Q: A lone tryptophan sits in a loop of this target, a mosquito (Culicidae) ribosomal protein eL8/eL30/eS12/Gadd45 domain-containing protein.

The target's sequence is: MVLKASDEGKMVEANGFHTVGIGSSARKALLSALEDKRLVVGLGSAIRSLAANPEQYNFCFLAPTEDHGESGSHMQEVLMEAFCFEHDIYIIRVDSADKLSRLVQSPVIASCALVRKLPAKTARRMSSAFRRSESILIEHCELYWDEPHKPVIKLPEK

The starting minibinder, 86 residues long, is: SSRAALRRGRIRANQRLVEAIVEILSRDPSQVEAILELMEEYRDAHGGIADEIIRILRANPPDLPEEQRGIDYERLEDEYERAAAQ

The predicted pose of the binder on its target:
């Protein structure tokens, strides 16, 4: 079964009034982490940070690298995946490095953004909208944890 | 997720890592030293997979004579799969 990227638009469920799309939830989590200075941006930097302190992180956003076939970039991507599975870090594949880079305000194209956890006390004090967006992301990752071809989330353009 | 799902994910990710290493070394065997340096650098964070890759690569250097280079890299993948099944 081939899974498609989730739409970033809103949907209304039969038993709910508003449903936040998975792409909108990813955007919200990334912007919150950026504002809190909880992001490590760039695949090389993310690997180094994860290697040093693996328990500090909960999400790893991965975008496709350019199709130049660079062996070093592919190797780092697969290494990051192995790191994440070893340390139970949620991998979220997104559709565009350009979109990811814009959202996290990276001056260079970045294919990875690694998210540091909030302390439990601080997490409880976040808005209900934030907690809902994180819950949506976690449920998505749990559903597809061992899926060999993880779904790719469509990020909003801005 | 269940313990079985967590284990399957780890095995699959480690298999992809070994496959990437085999592909790189098939194109350019001279990269073996760079790959060993990378694995050594991140050994503590990779748990058992980095140690296993280092052991396999050192036991099967790509400069071995004969047509063994391709066979050695296939053996690396096979040995990893055996170790991961434990």
């Amino acid at each position: 079964m081939v899974l498609k990227a989730s739409d970033e638009g809103k949907m209304v469920e039969a038993n709910g009034f508003h449903t936040v799309g998975i792409g909108s939830s990813a955007r919200k989590a990334l912007l919150s982490a950026l504002e809190d200075k909880r992001l490590v941006v760039g695949l090389g930097s993310a690997i180094r940070s994860l290697a040093a302190n693996p328990e500090q992180y909960n999400f790893c956003f991965l975008a496709p690298t350019e199709d130049h076939g660079e062996s070093g970039s592919h190797m780092q991507e697969v290494l990051m995946e192995a790191f994440c599975f070893e340390h139970d870090i949620y991998i979220i594949r997104v559709d565009s490095a350009d979109k990811l880079s814009r959202l996290v305000q990276s001056p260079v194209i970045a294919s990875c953004a690694l998210v540091r956890k909030l302390p439990a006390k601080t997490a409880r004090r976040m808005s209900s909208a934030f907690r809902r967006s994180e819950s949506i992301l976690i449920e998505h990752c749990e559903l597809y944890w061992d899926e060999p071809h993880k779904p790719v989330i469509k990020l909003p353009e801005k | 997720s269940s313990r079985a799902a967590l284990r399957r994910g780890r095995i699959r990710a480690n298999q992809r890592l070994v496959e990437a290493i085999v592909e790189i070394l098939s194109r350019d065997p001279s990269q073996v030293e760079a790959i060993l340096e990378l694995m050594e650098e991140y050994r503590d964070a990779h748990g058992g997979i980095a140690d296993e890759i280092i052991r396999i690569l050192r036991a099967n250097p790509p400069d071995l004579p004969e047509e063994q280079r391709g066979i050695d890299y296939e053996r690396l993948e096979d040995e990893y799969e055996r170790a991961a099944a434990q």

How do they meet?

A: The binder's first helix runs from the target loop bearing Trp145 and Asp146 along a helical face, and its second helix lies against target Leu79 and Phe83. These structures and all effects on binding are computed, not measured.

Q: The first candidate is Y42K. Binder Tyr42, in helix 2, rests against target Ile47, Arg48, Ala51 and Phe83. What happens?

A: Predicted affinity decreases sharply, and no reliable bound arrangement emerges. A charged side chain probably suits this largely nonpolar patch poorly.

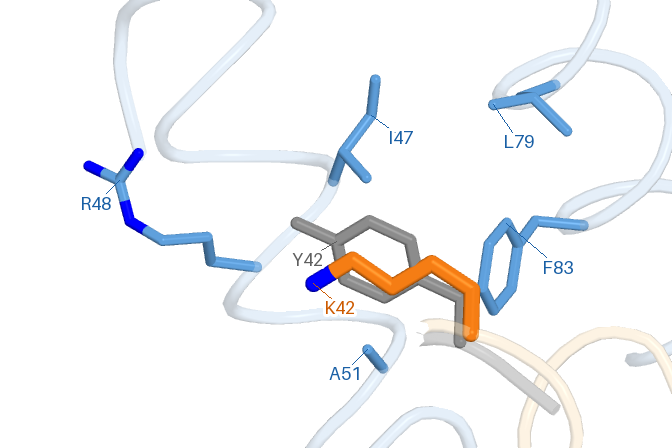
Y42K, with the old side chain gray, the new one orange, and target Ile47, Arg48, Ala51, Leu79 and Phe83 blue. Only one of the repeated predictions is pictured each time, with dashes for its possible hydrogen bonds; the discussion ignores those that don't recur across predictions.

Q: What about R8K, where binder Arg8 in helix 1 forms a salt bridge with target Asp146?

A: There is a large decrease in predicted affinity, and the binder cannot be placed with confidence. Lysine keeps the charge, so arginine's reach or broad hydrogen-bonding tip may matter.

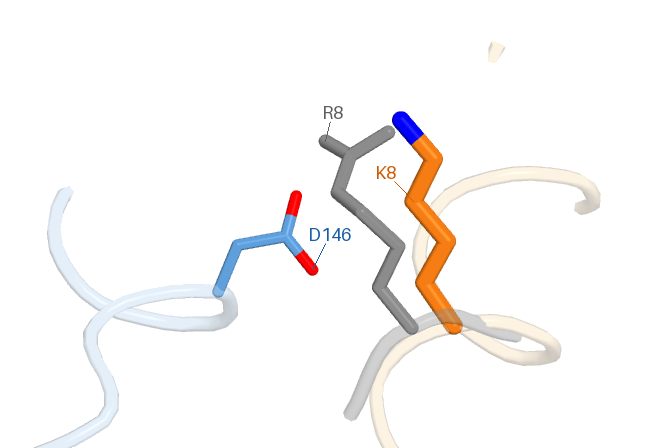
R8K beside target Asp146.

Q: Y80R changes a helix 5 tyrosine that has no lasting contact with the target. How does it fare?

A: Predicted affinity increases greatly, and this becomes the working design. Arg80 forms a salt bridge with target Glu86 and hydrogen-bonds to its backbone, while binder Arg10 loses polar links to target Phe85 and Asp88. The new pairing may help in this setting, but does not clearly explain so large a gain.

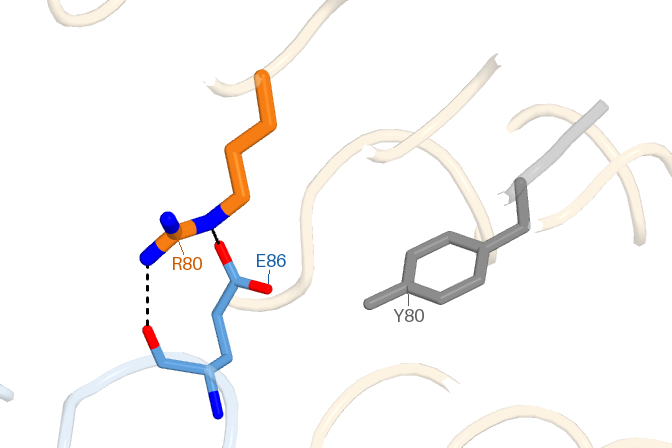
Y80R near target Glu86, with the old binder overlaid on the new pose.

Q: And L6R? Binder Leu6, early in helix 1, leans on target Trp145.

A: Predicted affinity increases, so the substitution is carried forward. Arg6 still meets the tryptophan and adds salt bridges to target Asp88 and Glu142, which probably outweigh a bridge lost between binder Arg12 and target Asp146.

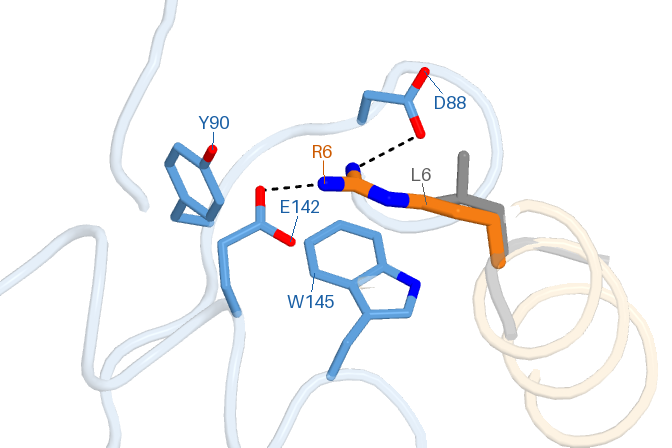
L6R among target Asp88, Tyr90, Glu142 and Trp145.

Q: Next door, binder Ala5 touches target Asp146. What does A5D do?

A: It leaves predicted affinity about level and is not kept. Asp5 puts negative charge near target Asp146, but binder Arg12 regains its bridge there, perhaps offsetting the repulsion.

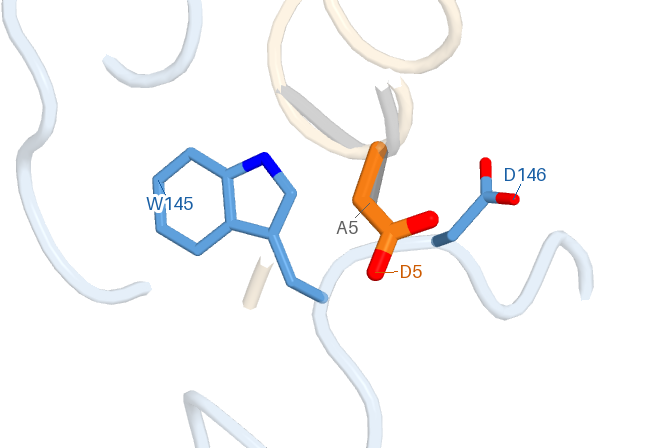
A5D with target Trp145 and Asp146.

Q: L17A replaces a helix 1 leucine lying against target Met75, Val78 and Leu79. What follows?

A: Predicted affinity decreases, so Leu17 stays. Alanine only grazes target Val78, and although binder Ala20 now reaches that residue, the lost nonpolar packing is the likely cost.

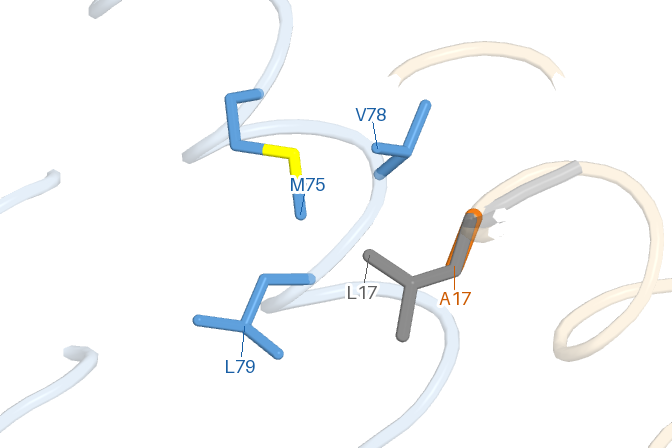
L17A facing target Met75, Val78 and Leu79.

Q: In helix 1 of the working design, Arg27 hydrogen-bonds to target Ser71. How does R27Q compare?

A: Predicted affinity hardly moves, and arginine remains. Gln27 makes no persistent contact, suggesting that the hydrogen bond contributes little.

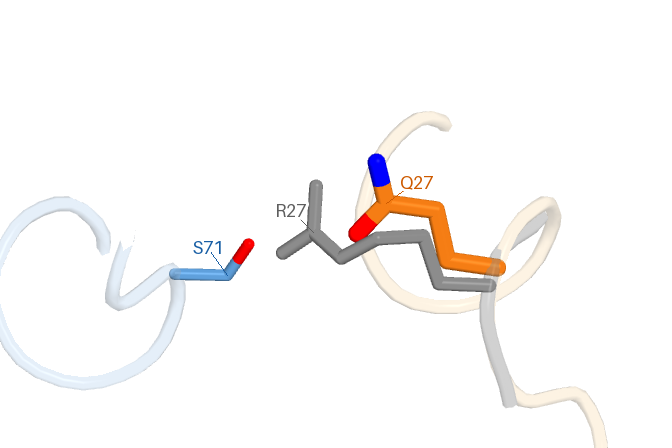
R27Q near target Ser71.

Q: Take H46L/Q68L. Binder His46 in helix 2 touches target Ala82 and Phe83, while Gln68 in helix 4 has no stable target contact.

A: With this pair, predicted affinity increases, and both join the working design. Leu46 settles against target Leu79 and Phe83, while Leu68 stays off the interface. Binder Ala13, Leu17 and Leu38 lose touch with target Ala82, Val78 and Leu79, respectively. Leucine plausibly suits the nonpolar patch better than histidine, but neither substitution can be credited alone.

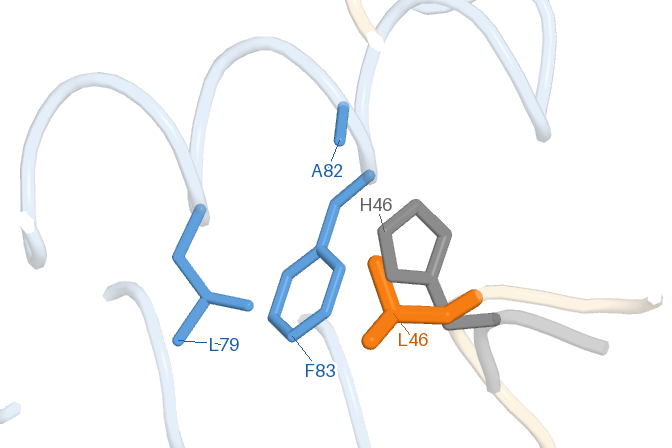
H46L with target Leu79, Ala82 and Phe83.

Q: What of R80H, given binder Arg80's salt bridge and hydrogen bond to target Glu86?

A: Predicted affinity is about the same, and the working design keeps Arg80. His80 only brushes the glutamate, so those bonds appear dispensable in this background.

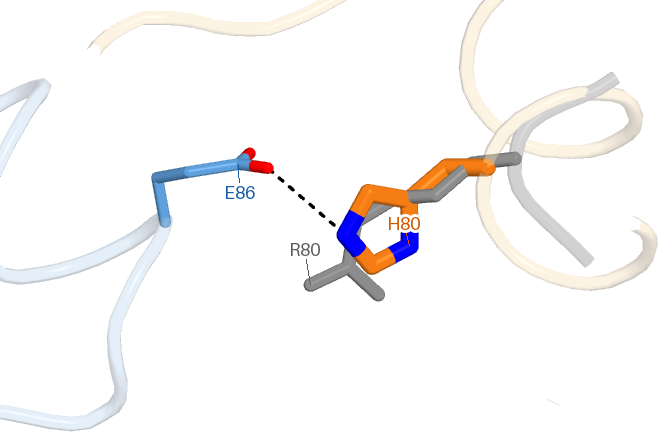
R80H beside target Glu86.

Q: R10I/R80K alters that same arginine along with binder Arg10, which lies against target Phe85 and Glu86 from helix 1. What results?

A: No real change in predicted affinity, so neither is adopted. Ile10 keeps the packing and Lys80 the salt bridge, which may suffice. Binder Ala13 also regains target Ala82, while binder Glu77 approaches the like-charged target Glu86.

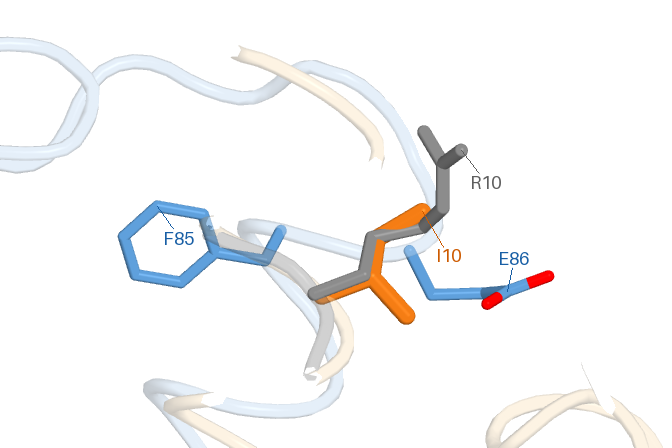
R10I against target Phe85 and Glu86.

Q: How about R8P/A45L? Binder Arg8 pairs with target Asp146. Binder Ala45, in helix 2, touches target Ala51 and Phe83, and its backbone hydrogen-bonds to target His87.

A: Here predicted affinity decreases, and the pair is set aside. Leu45 adds contacts with target Leu50, Pro54 and His87. Pro8 touches target Asp146 without a salt bridge, binder Gly9 gains a backbone hydrogen bond to that aspartate, and binder Ser1 releases target Glu142 and Trp145. Losing arginine or straining the helix with proline could be responsible, though Leu45's effect cannot be separated.

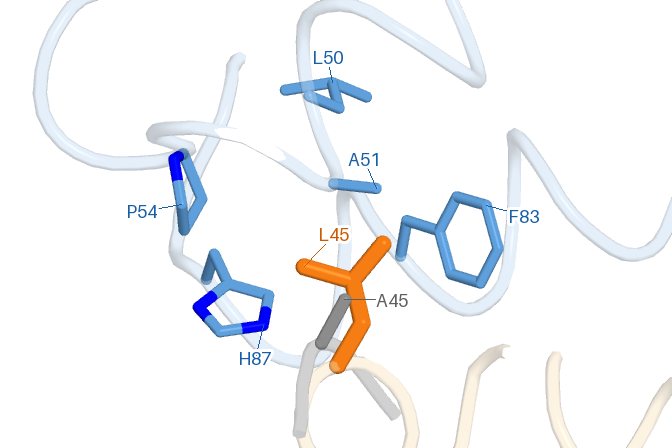
A45L among target Leu50, Ala51, Pro54, Phe83 and His87.

Q: Binder Tyr42 now contacts target Ile47, Ala51, Leu79 and Phe83. What does Y42I give?

A: Predicted affinity holds steady, and tyrosine stays. Ile42 keeps all those partners except Ile47. Considered alongside Y42K, this suggests that nonpolar bulk matters more than an aromatic ring.

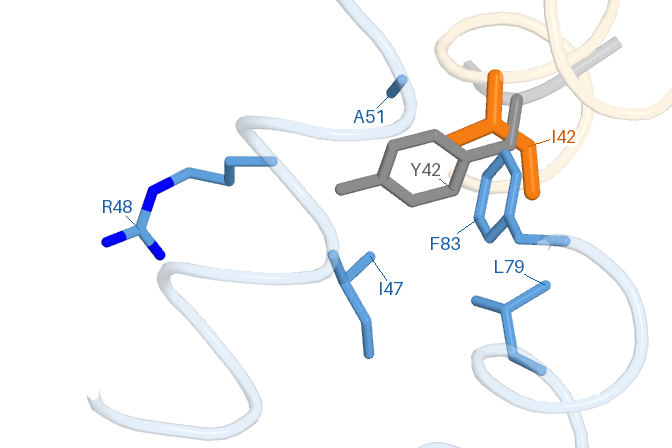
Y42I with target Ile47, Arg48, Ala51, Leu79 and Phe83.

Q: In A13G/R80Y, the binder's helix 1 alanine starts against target Phe85, and its arginine is bonded to target Glu86. What is the effect?

A: Predicted affinity is essentially unchanged, and the working design stands. Gly13 skims target Ala82 and Phe85, and Tyr80 scarcely reaches target Glu86. The contacts do not explain why restoring tyrosine in this pair fails to undo the earlier gain.

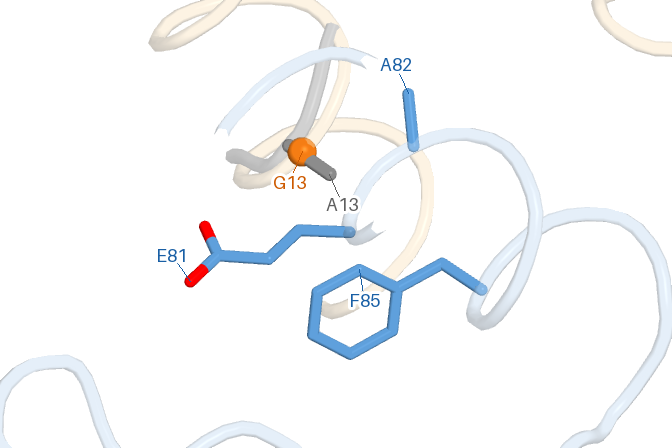
A13G near target Glu81, Ala82 and Phe85.

Q: And R12L/A13V? In binder helix 1, Arg12 hydrogen-bonds to the backbone of target Asp146 and touches Pro148, while Ala13 meets target Phe85.

A: This candidate has similar predicted affinity and is not carried forward. Leu12 largely leaves the target loop, while Val13 spreads across target Glu81, Ala82 and Phe85. The effects may cancel, or both may be small.

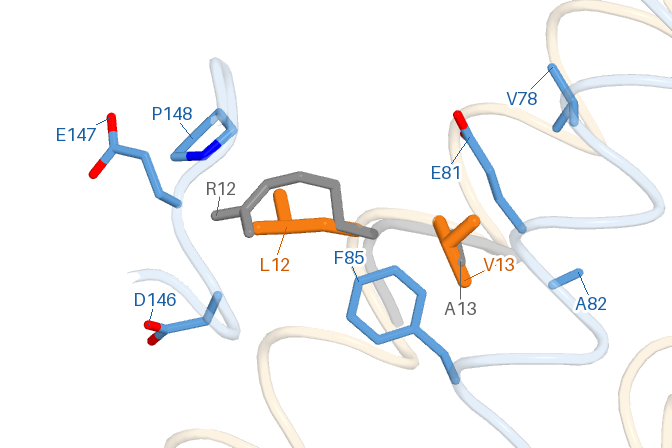
R12L/A13V with target Glu81, Ala82, Phe85, Asp146 and Pro148.

Q: Binder Leu38, in helix 2, rests on target Met75. What comes of L38S?

A: Predicted affinity barely shifts, and leucine is retained. Ser38 has no consistent target partner, so that contact is probably peripheral.

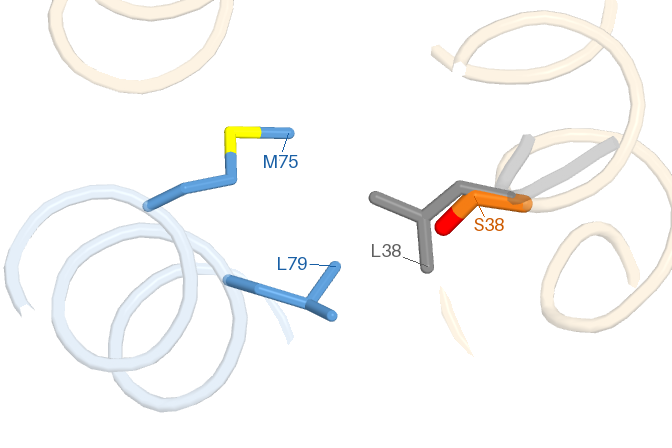
L38S near target Met75 and Leu79.

Q: What about R12K, at the binder arginine that meets target Asp146 and Pro148?

A: Predicted affinity stays much as it is, and so does the working design. Lys12 preserves the hydrogen bond to the target backbone but loses the proline contact, which seems to matter little.

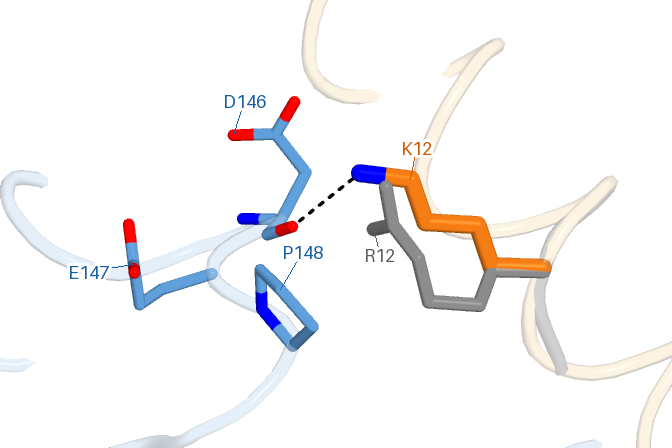
R12K beside target Asp146, Glu147 and Pro148.

Q: Which candidate is best overall?

A: The one carrying L6R/H46L/Q68L/Y80R, with a large increase in predicted affinity over the start and a confidently modelled interface.

Its sequence is: SSRAARRRGRIRANQRLVEAIVEILSRDPSQVEAILELMEEYRDALGGIADEIIRILRANPPDLPEELRGIDYERLEDERERAAAQ

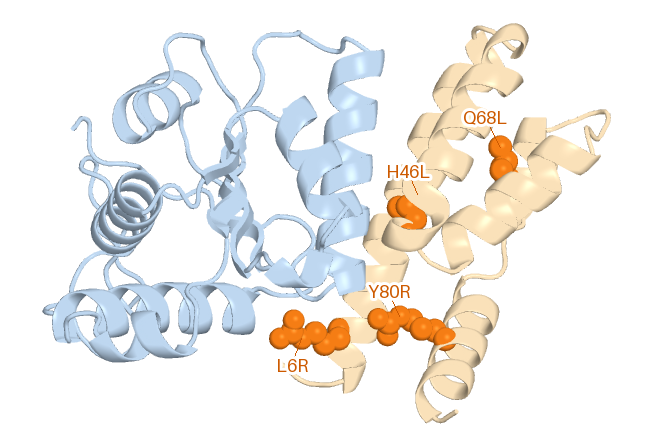
The whole complex, with the target pale blue, the binder pale orange and the L6R/H46L/Q68L/Y80R side chains as orange spheres.

Q: What does this target want from a binder?

A: The predictions favor arginine at binder positions 6 and 8, facing the acidic residues around target Trp145. They also favor substantial nonpolar side chains over the target's Met75, Leu79 and Phe83 surface: leucine at binder position 17, tyrosine or isoleucine at 42, and probably leucine at 46. Arginine at 80, opposite target Glu86, is favored in the starting background, although later candidates tolerate its replacement.

Binder positions 5, 12, 27 and 38 accept the substitutions tried, as do 10 and 13 within pairs. The predictions argue against lysine at 8 or 42, against shrinking 17 to alanine, and against combining proline at 8 with leucine at 45.